User: The target is the putative glycosyltransferase EpsJ from Lacticaseibacillus paracasei.

Target sequence: MKETMPYEKKLILENADVSESDKKPIISIIVPFYNASLTLDRLLESIRKQTFPKFEVIGIDDGSVDDSSSVFKRFRERDPRFVLLRQDNKGQSAARSAGLKIARGNFVTFADADDFVDARWLSLLHTTITKYNADISMCAFYNYSPENHRYYPSRFPSKNVVWDKKSAMSAWLTDEEFKSFLWNKLFKKTVLDRIDMSPDFNFMEDVYINGQALQFAEVIASCQEVGYYYVINPQSKMHSSFLDQDAKAFYFLTDFIKVASNEQNLQDFGQIRTIKIAMATVERMKKNDLPKNKKLIFEVYKQVKSLSPVAFNYFKGPTQFFLFWIKLTGEVFLPLKLRRKIVVFRDYFVARRIG

Starting minibinder: MKFMSDEGMNEEEKRLWRQLKRAMRKVLRDARKSGGKVSKKDVRRVFDLFLELLDSLLKNGKMELGWRVFEDVNQFFKELIKLQ

Predicted complex (target, then binder):
Amino acid sequence: MKETMPYEKKLILENADVSESDKKPIISIIVPFYNASLTLDRLLESIRKQTFPKFEVIGIDDGSVDDSSSVFKRFRERDPRFVLLRQDNKGQSAARSAGLKIARGNFVTFADADDFVDARWLSLLHTTITKYNADISMCAFYNYSPENHRYYPSRFPSKNVVWDKKSAMSAWLTDEEFKSFLWNKLFKKTVLDRIDMSPDFNFMEDVYINGQALQFAEVIASCQEVGYYYVINPQSKMHSSFLDQDAKAFYFLTDFIKVASNEQNLQDFGQIRTIKIAMATVERMKKNDLPKNKKLIFEVYKQVKSLSPVAFNYFKGPTQFFLFWIKLTGEVFLPLKLRRKIVVFRDYFVARRIG
Amino acid sequence: MKFMSDEGMNEEEKRLWRQLKRAMRKVLRDARKSGGKVSKKDVRRVFDLFLELLDSLLKNGKMELGWRVFEDVNQFFKELIKLQ
């Protein structure tokens, strides 16, 4: 049961003696963290201040070597809703899986250690999920720049929506109104209990998690109110190597999306999503990654060549142009890298016309 | 097919643009003669020249010219699609 997990069982036992009638949380918040001592306090303080009171915070220390655990423990000492687990460094997916296994709430959400939340984050999500008797609820979110202290909106439904499974899956497949972030969503725990939270890859694992959750959800609802602030990291490394697991993610997600979209008779949307994943995957590659990944490049070509007219015509402007280039020549890498450059030029002109 | 003027390009960019236009015209001419067949080598040359020109225009801060070149290349491919 828990015997294979390296975490602080003593801390779990102290919280496991909570009365189910009065101290059982309604919401479990899973917070994986690794070397987050500079940001974790801000997140946890914003969670402590939630207007919705019946929650637990499950911190999963993924092998931190800085003061992150000490930061979390200070909150735990003052507030019994905070629970700490520790594991060897196994990555964010493994940490979320460990947290889910001990979650006691009827509903589950997530937060990233470098972000922060609005005081109404949980109440917005909980009110939405209960109002519509939904399996998943969503709130709006902003991107926050600490460098200039500015908030930037992101794509989100322009109206509150109530989706059935097929509509929600179509939105997930287009990646427009249903983004694959976990932290702006509240899930029934029974939905998450049925899925694999720990795939053998870290690139786009949230796509897989949401796709699985949607297979077991019947009602998905949104609230337009902003509940979550994603903090932009201007110092993020932009030149990480293309890893074998990144290629595995592409193959795995392609197969998963094909099966999931077929089950809902959304084959055209499945092709759209597969192309978006292919573009994101190839855009991470450098020239020296090509010899090792010829099979991946050929698979991307096959996906583009097999696009239905409906799926092909979904893509507009530069993207459709470069997809046709791929179909015509069999070249994949150069067209997709050039597409990224053209988007820079287009965005420049759109901004100038509007300004 | 009409292409934009090279006003605002430096001499190397003008040379690349002239070569790019010639390469595109060759592909269209050959496709018309063959009922839509295109040479992969000839299309790759179009993209190589296009990439090299865009890189120069971006490096030199000529964003408007870069977008206009793209619009012409995009129109070239729309014409080529009609022949398929």

All structures and binding outcomes here are computed predictions, not assay results.

The first trial is M63D. Binder Met63, in helix 3, rests against target Phe345 and Tyr348. What happens?

Model: The edit is predicted to weaken binding. No reliable pose emerges, so contacts cannot explain it, though a short, charged side chain plausibly suits these rings poorly. The starting design remains the template.

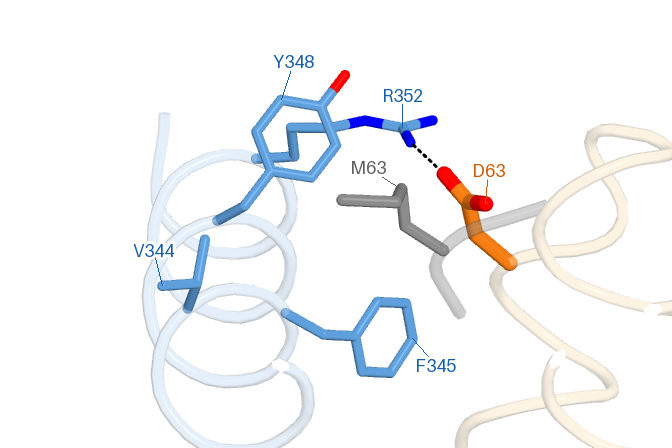
M63D near target Val344, Phe345, Tyr348 and Arg352, with the old side chain gray, the new one orange and target residues blue. Each close-up shows one of several predicted models, with close polar atoms joined by dashes; a bond that most other predictions lack is treated as absent in the text.

User: What about V43N with F70L? Binder Val43, in helix 2, touches target Leu328 and Thr329; Phe70, in helix 3, meets target Pro318, Phe321 and Ile342.

Model: The pair is predicted to be tolerated, leaving the template unchanged. Asn43 only grazes the target, while Leu70 contacts target Phe321, Ile342 and Phe345, probably preserving enough hydrophobic packing.

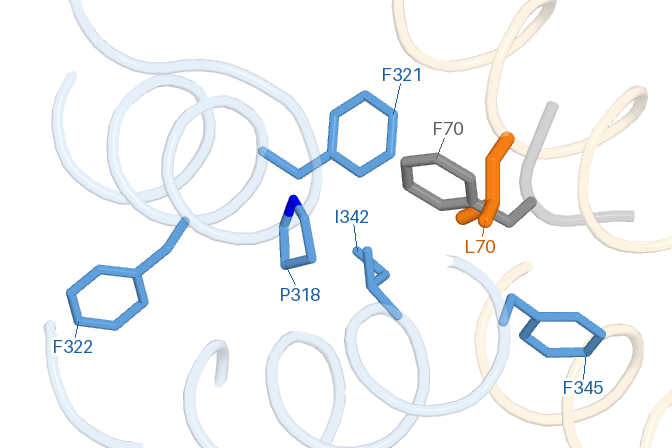
F70L among target Pro318, Phe321, Ile342 and Phe345.

User: And F47A? In helix 2, binder Phe47 lies against target Phe321 and Trp325.

Model: This design is predicted to bind better and becomes the template. Ala47 touches target Trp325 and Leu334. A small side chain may let the helix settle more comfortably against the bulky tryptophan.

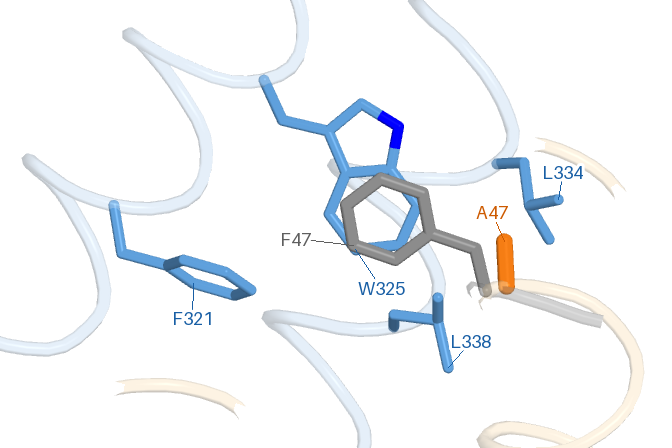
F47A beside target Phe321, Trp325, Leu334 and Leu338.

User: How does F70Y fare? Binder Phe70 now contacts target Pro318, Phe321, Phe322 and Ile342.

Model: It is expected to reduce affinity, so Phe70 stays. Of those partners, tyrosine keeps only Ile342. Its hydroxyl probably fits badly in a nonpolar site that accepts phenylalanine or leucine.

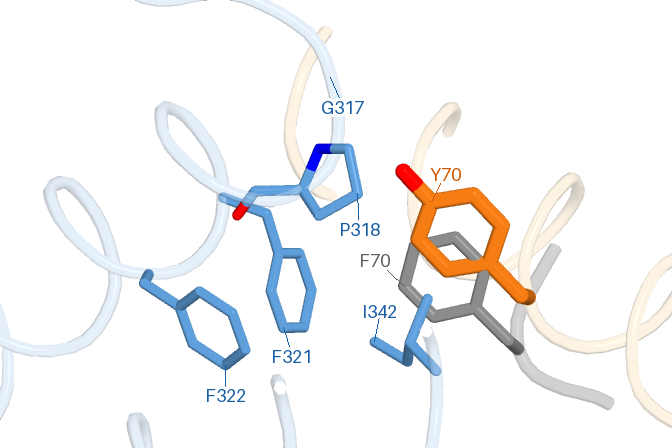
F70Y among target Pro318, Phe321, Phe322 and Ile342.

User: Next come L51E and L80V. Binder Leu51, in helix 2, touches target Leu338 and Lys341; Leu80, in helix 3, touches target Leu328.

Model: Together they are predicted to strengthen binding greatly, and both enter the template. Glu51 lies along target Lys337 and Leu338 and forms a salt bridge with Lys341, while Val80 keeps the Leu328 contact. An acid between two lysines is a plausible gain, but this trial cannot separate the edits.

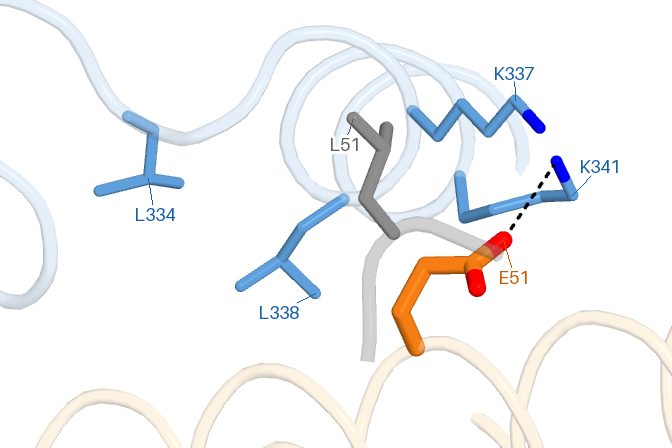
L51E near target Leu334, Lys337, Leu338 and Lys341.

User: What does F77Q do? Binder Phe77, in helix 3, sits against target Phe321, Phe324 and Leu328.

Model: It is predicted to be damaging and is dropped. Gln77 reaches only target Phe324, suggesting that a polar amide covers this hydrophobic patch poorly.

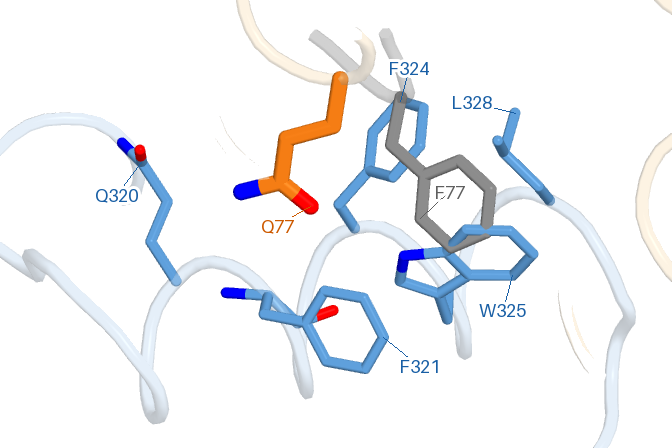
F77Q facing target Phe321, Phe324 and Leu328.

User: And F50M with V80L? Binder Phe50, in helix 2, meets target Phe321, Leu338 and Ile342, and Val80 meets target Leu328.

Model: The combination is predicted to bind worse, so the template stands. Both new residues keep those partners, but binder Glu51, Leu54 and Leu58 each lose a contact as others form. The packing may shift, with either edit responsible.

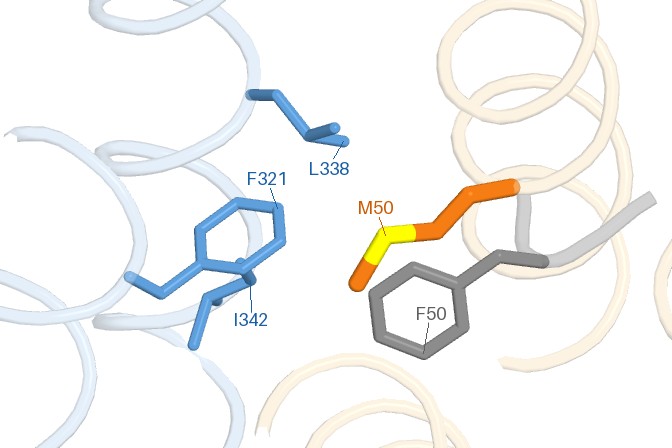
F50M against target Phe321, Leu338 and Ile342.

User: What about F50M alone, starting from the same Phe50 contacts?

Model: Predicted binding is about unchanged, and the template keeps Phe50. Met50 touches the same target residues, so a flexible hydrophobic chain seems sufficient. This points to V80L, alone or in combination, as the previous trial's liability.

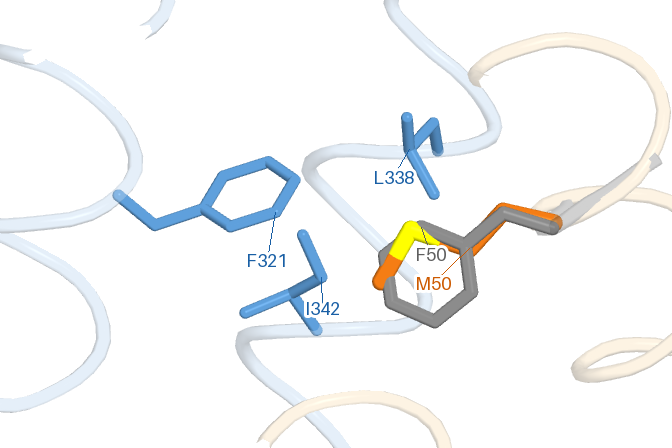
F50M with target Phe321, Leu338 and Ile342.

User: How about N74H? Binder Asn74, in helix 3, hydrogen-bonds to target Gln320 and the Phe321 backbone, and touches Phe321 and Phe324.

Model: The edit is expected to reduce affinity sharply, and Asn74 stays. His74 retains contact with target Phe321 but makes neither hydrogen bond. Its larger ring probably cannot reproduce the amide's geometry.

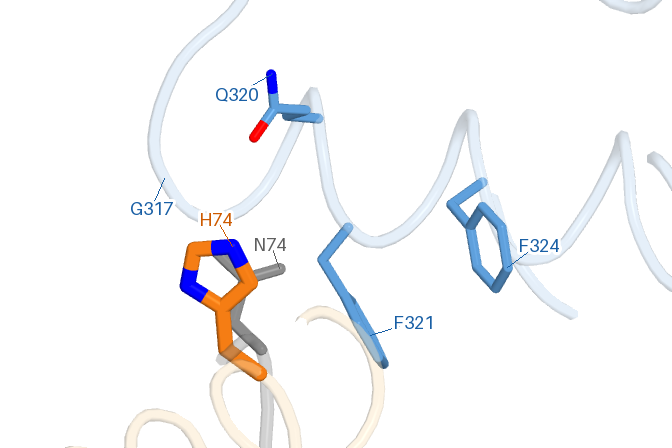
N74H near target Gly317, Gln320, Phe321 and Phe324.

User: And V80F, where binder Val80 leans on target Leu328?

Model: It is predicted to bind far worse and is not kept. Phe80 reaches target Phe324 as well as Leu328, but binder Lys40 loses its hydrogen bond to the target Thr329 backbone, and binder Leu54 and Asp55 lose packing against target Lys341. The added bulk may displace helix 2.

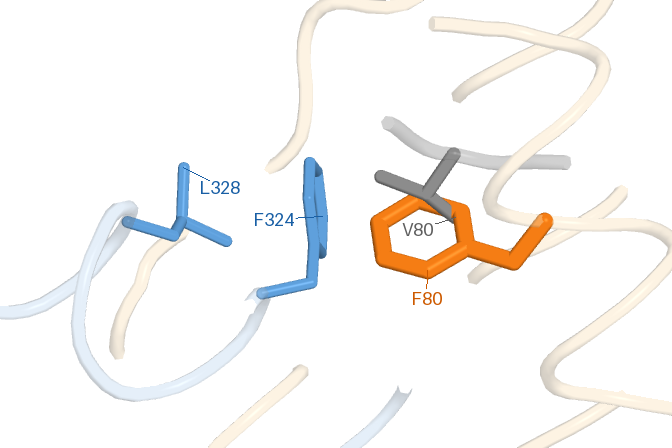
V80F beside target Phe324 and Leu328.

User: What of F77L with V80L? Binder Phe77 covers target Phe321, Phe324 and Leu328, sharing Leu328 with binder Val80.

Model: These edits are predicted to be tolerated, without replacing the template. Leu77 contacts target Phe321, Phe324 and Trp325, and Leu80 contacts target Leu328. A smaller hydrophobic residue at 77 might leave room for the larger one at 80.

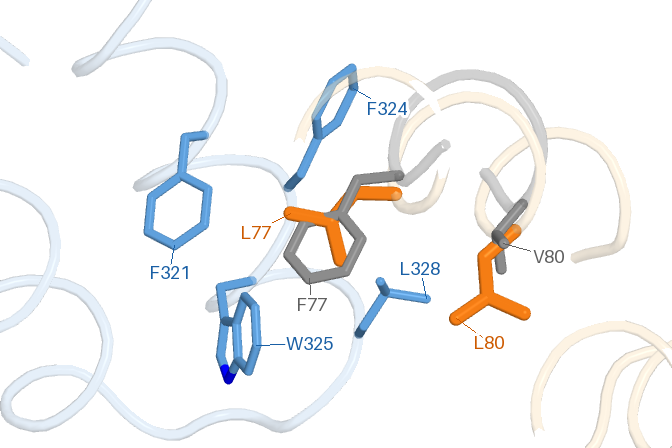
F77L and V80L facing target Phe321, Phe324, Trp325 and Leu328.

User: How does A47V do? Binder Ala47 now touches only target Trp325.

Model: It is predicted to be highly damaging, so alanine stays. Val47 still meets Trp325, but binder Val43 loses that contact. Since even phenylalanine can occupy this position, valine's branching near the backbone, awkward in a helix, may matter more than its size.

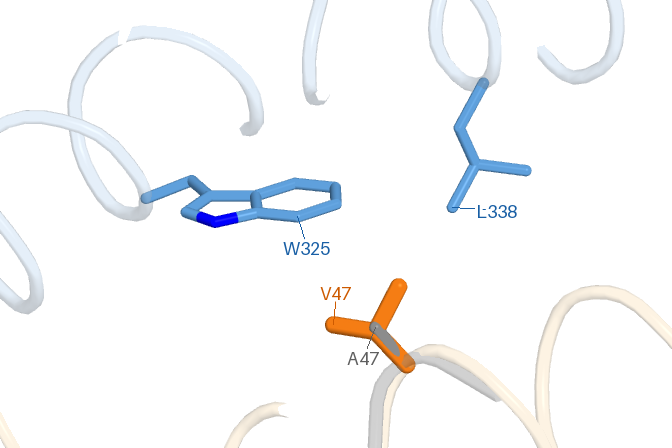
A47V beside target Trp325 and Leu338.

User: And I81Y? Binder Ile81, in helix 3, rests on target Phe324, Lys327 and Leu328.

Model: This is predicted to weaken binding, and the template holds. Tyr81 keeps target Phe324 and Lys327 but loses Leu328, perhaps because a long, flat ring fits less snugly than isoleucine.

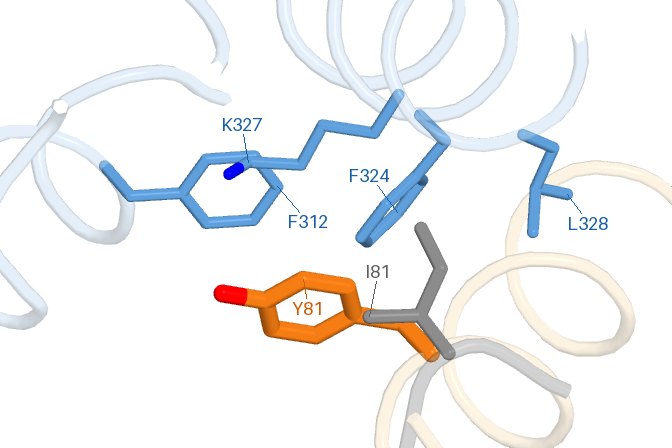
I81Y near target Phe312, Phe324, Lys327 and Leu328.

User: What about L54E with F77I? Binder Leu54, in helix 2, touches target Lys341 and Phe345; Phe77 touches target Phe321, Phe324 and Leu328.

Model: The pair is expected to reduce affinity greatly and is discarded. Glu54 sits against target Ile342 and Phe345 with no salt bridge, and Ile77 loses target Leu328. A charge on a nonpolar surface, thinner packing or both could be responsible.

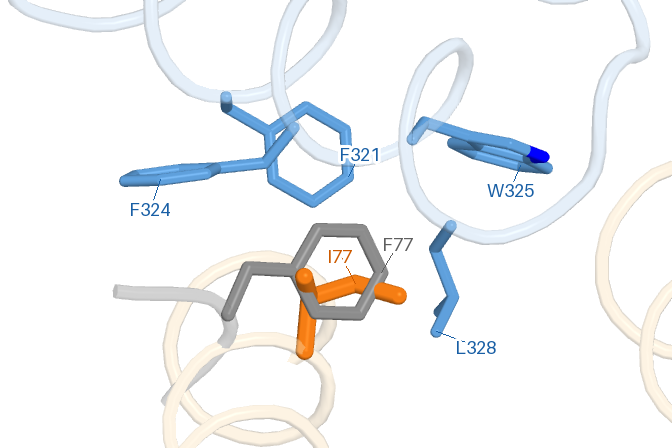
F77I facing target Phe321, Phe324, Trp325 and Leu328.

User: Which design ranks best overall?

Model: The template carrying F47A, L51E and L80V, which is predicted to bind far better than the start.

Its sequence: MKFMSDEGMNEEEKRLWRQLKRAMRKVLRDARKSGGKVSKKDVRRVADLFEELLDSLLKNGKMELGWRVFEDVNQFFKEVIKLQ

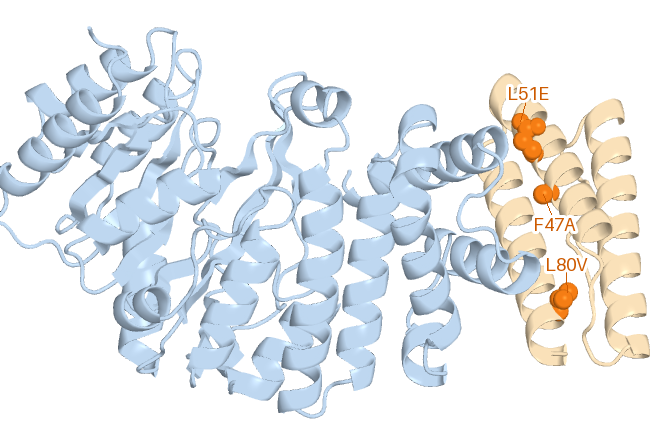
The final complex, with the target pale blue, the binder pale orange and side chains that differ from the start as orange spheres.

User: What does this target want from a binder?

Model: The predictions favor two helices covering its largely hydrophobic, helical surface. Binder positions 50, 70 and 77 surround target Phe321 and suit sizeable nonpolar side chains: phenylalanine at each, with methionine tolerated at 50 and, in paired edits, leucine at 70 or 77. Binder Leu54, Leu58, Met63 and Trp67 cover target Phe345, while Val80 and Ile81 fit against target Leu328. Alanine is preferred at 47, opposite target Trp325.

Polar residues are favored where they have partners: binder Asn74 with target Gln320 and the Phe321 backbone, binder Glu51 and Asp55 with target Lys341, and binder Lys40 and Arg44 with the target's Thr329 backbone and Glu331, respectively.

The predictions disfavor aspartate at 63, tyrosine at 70, glutamine at 77, histidine at 74, valine at 47, aromatic rings at 80 or 81, and possibly glutamate at 54.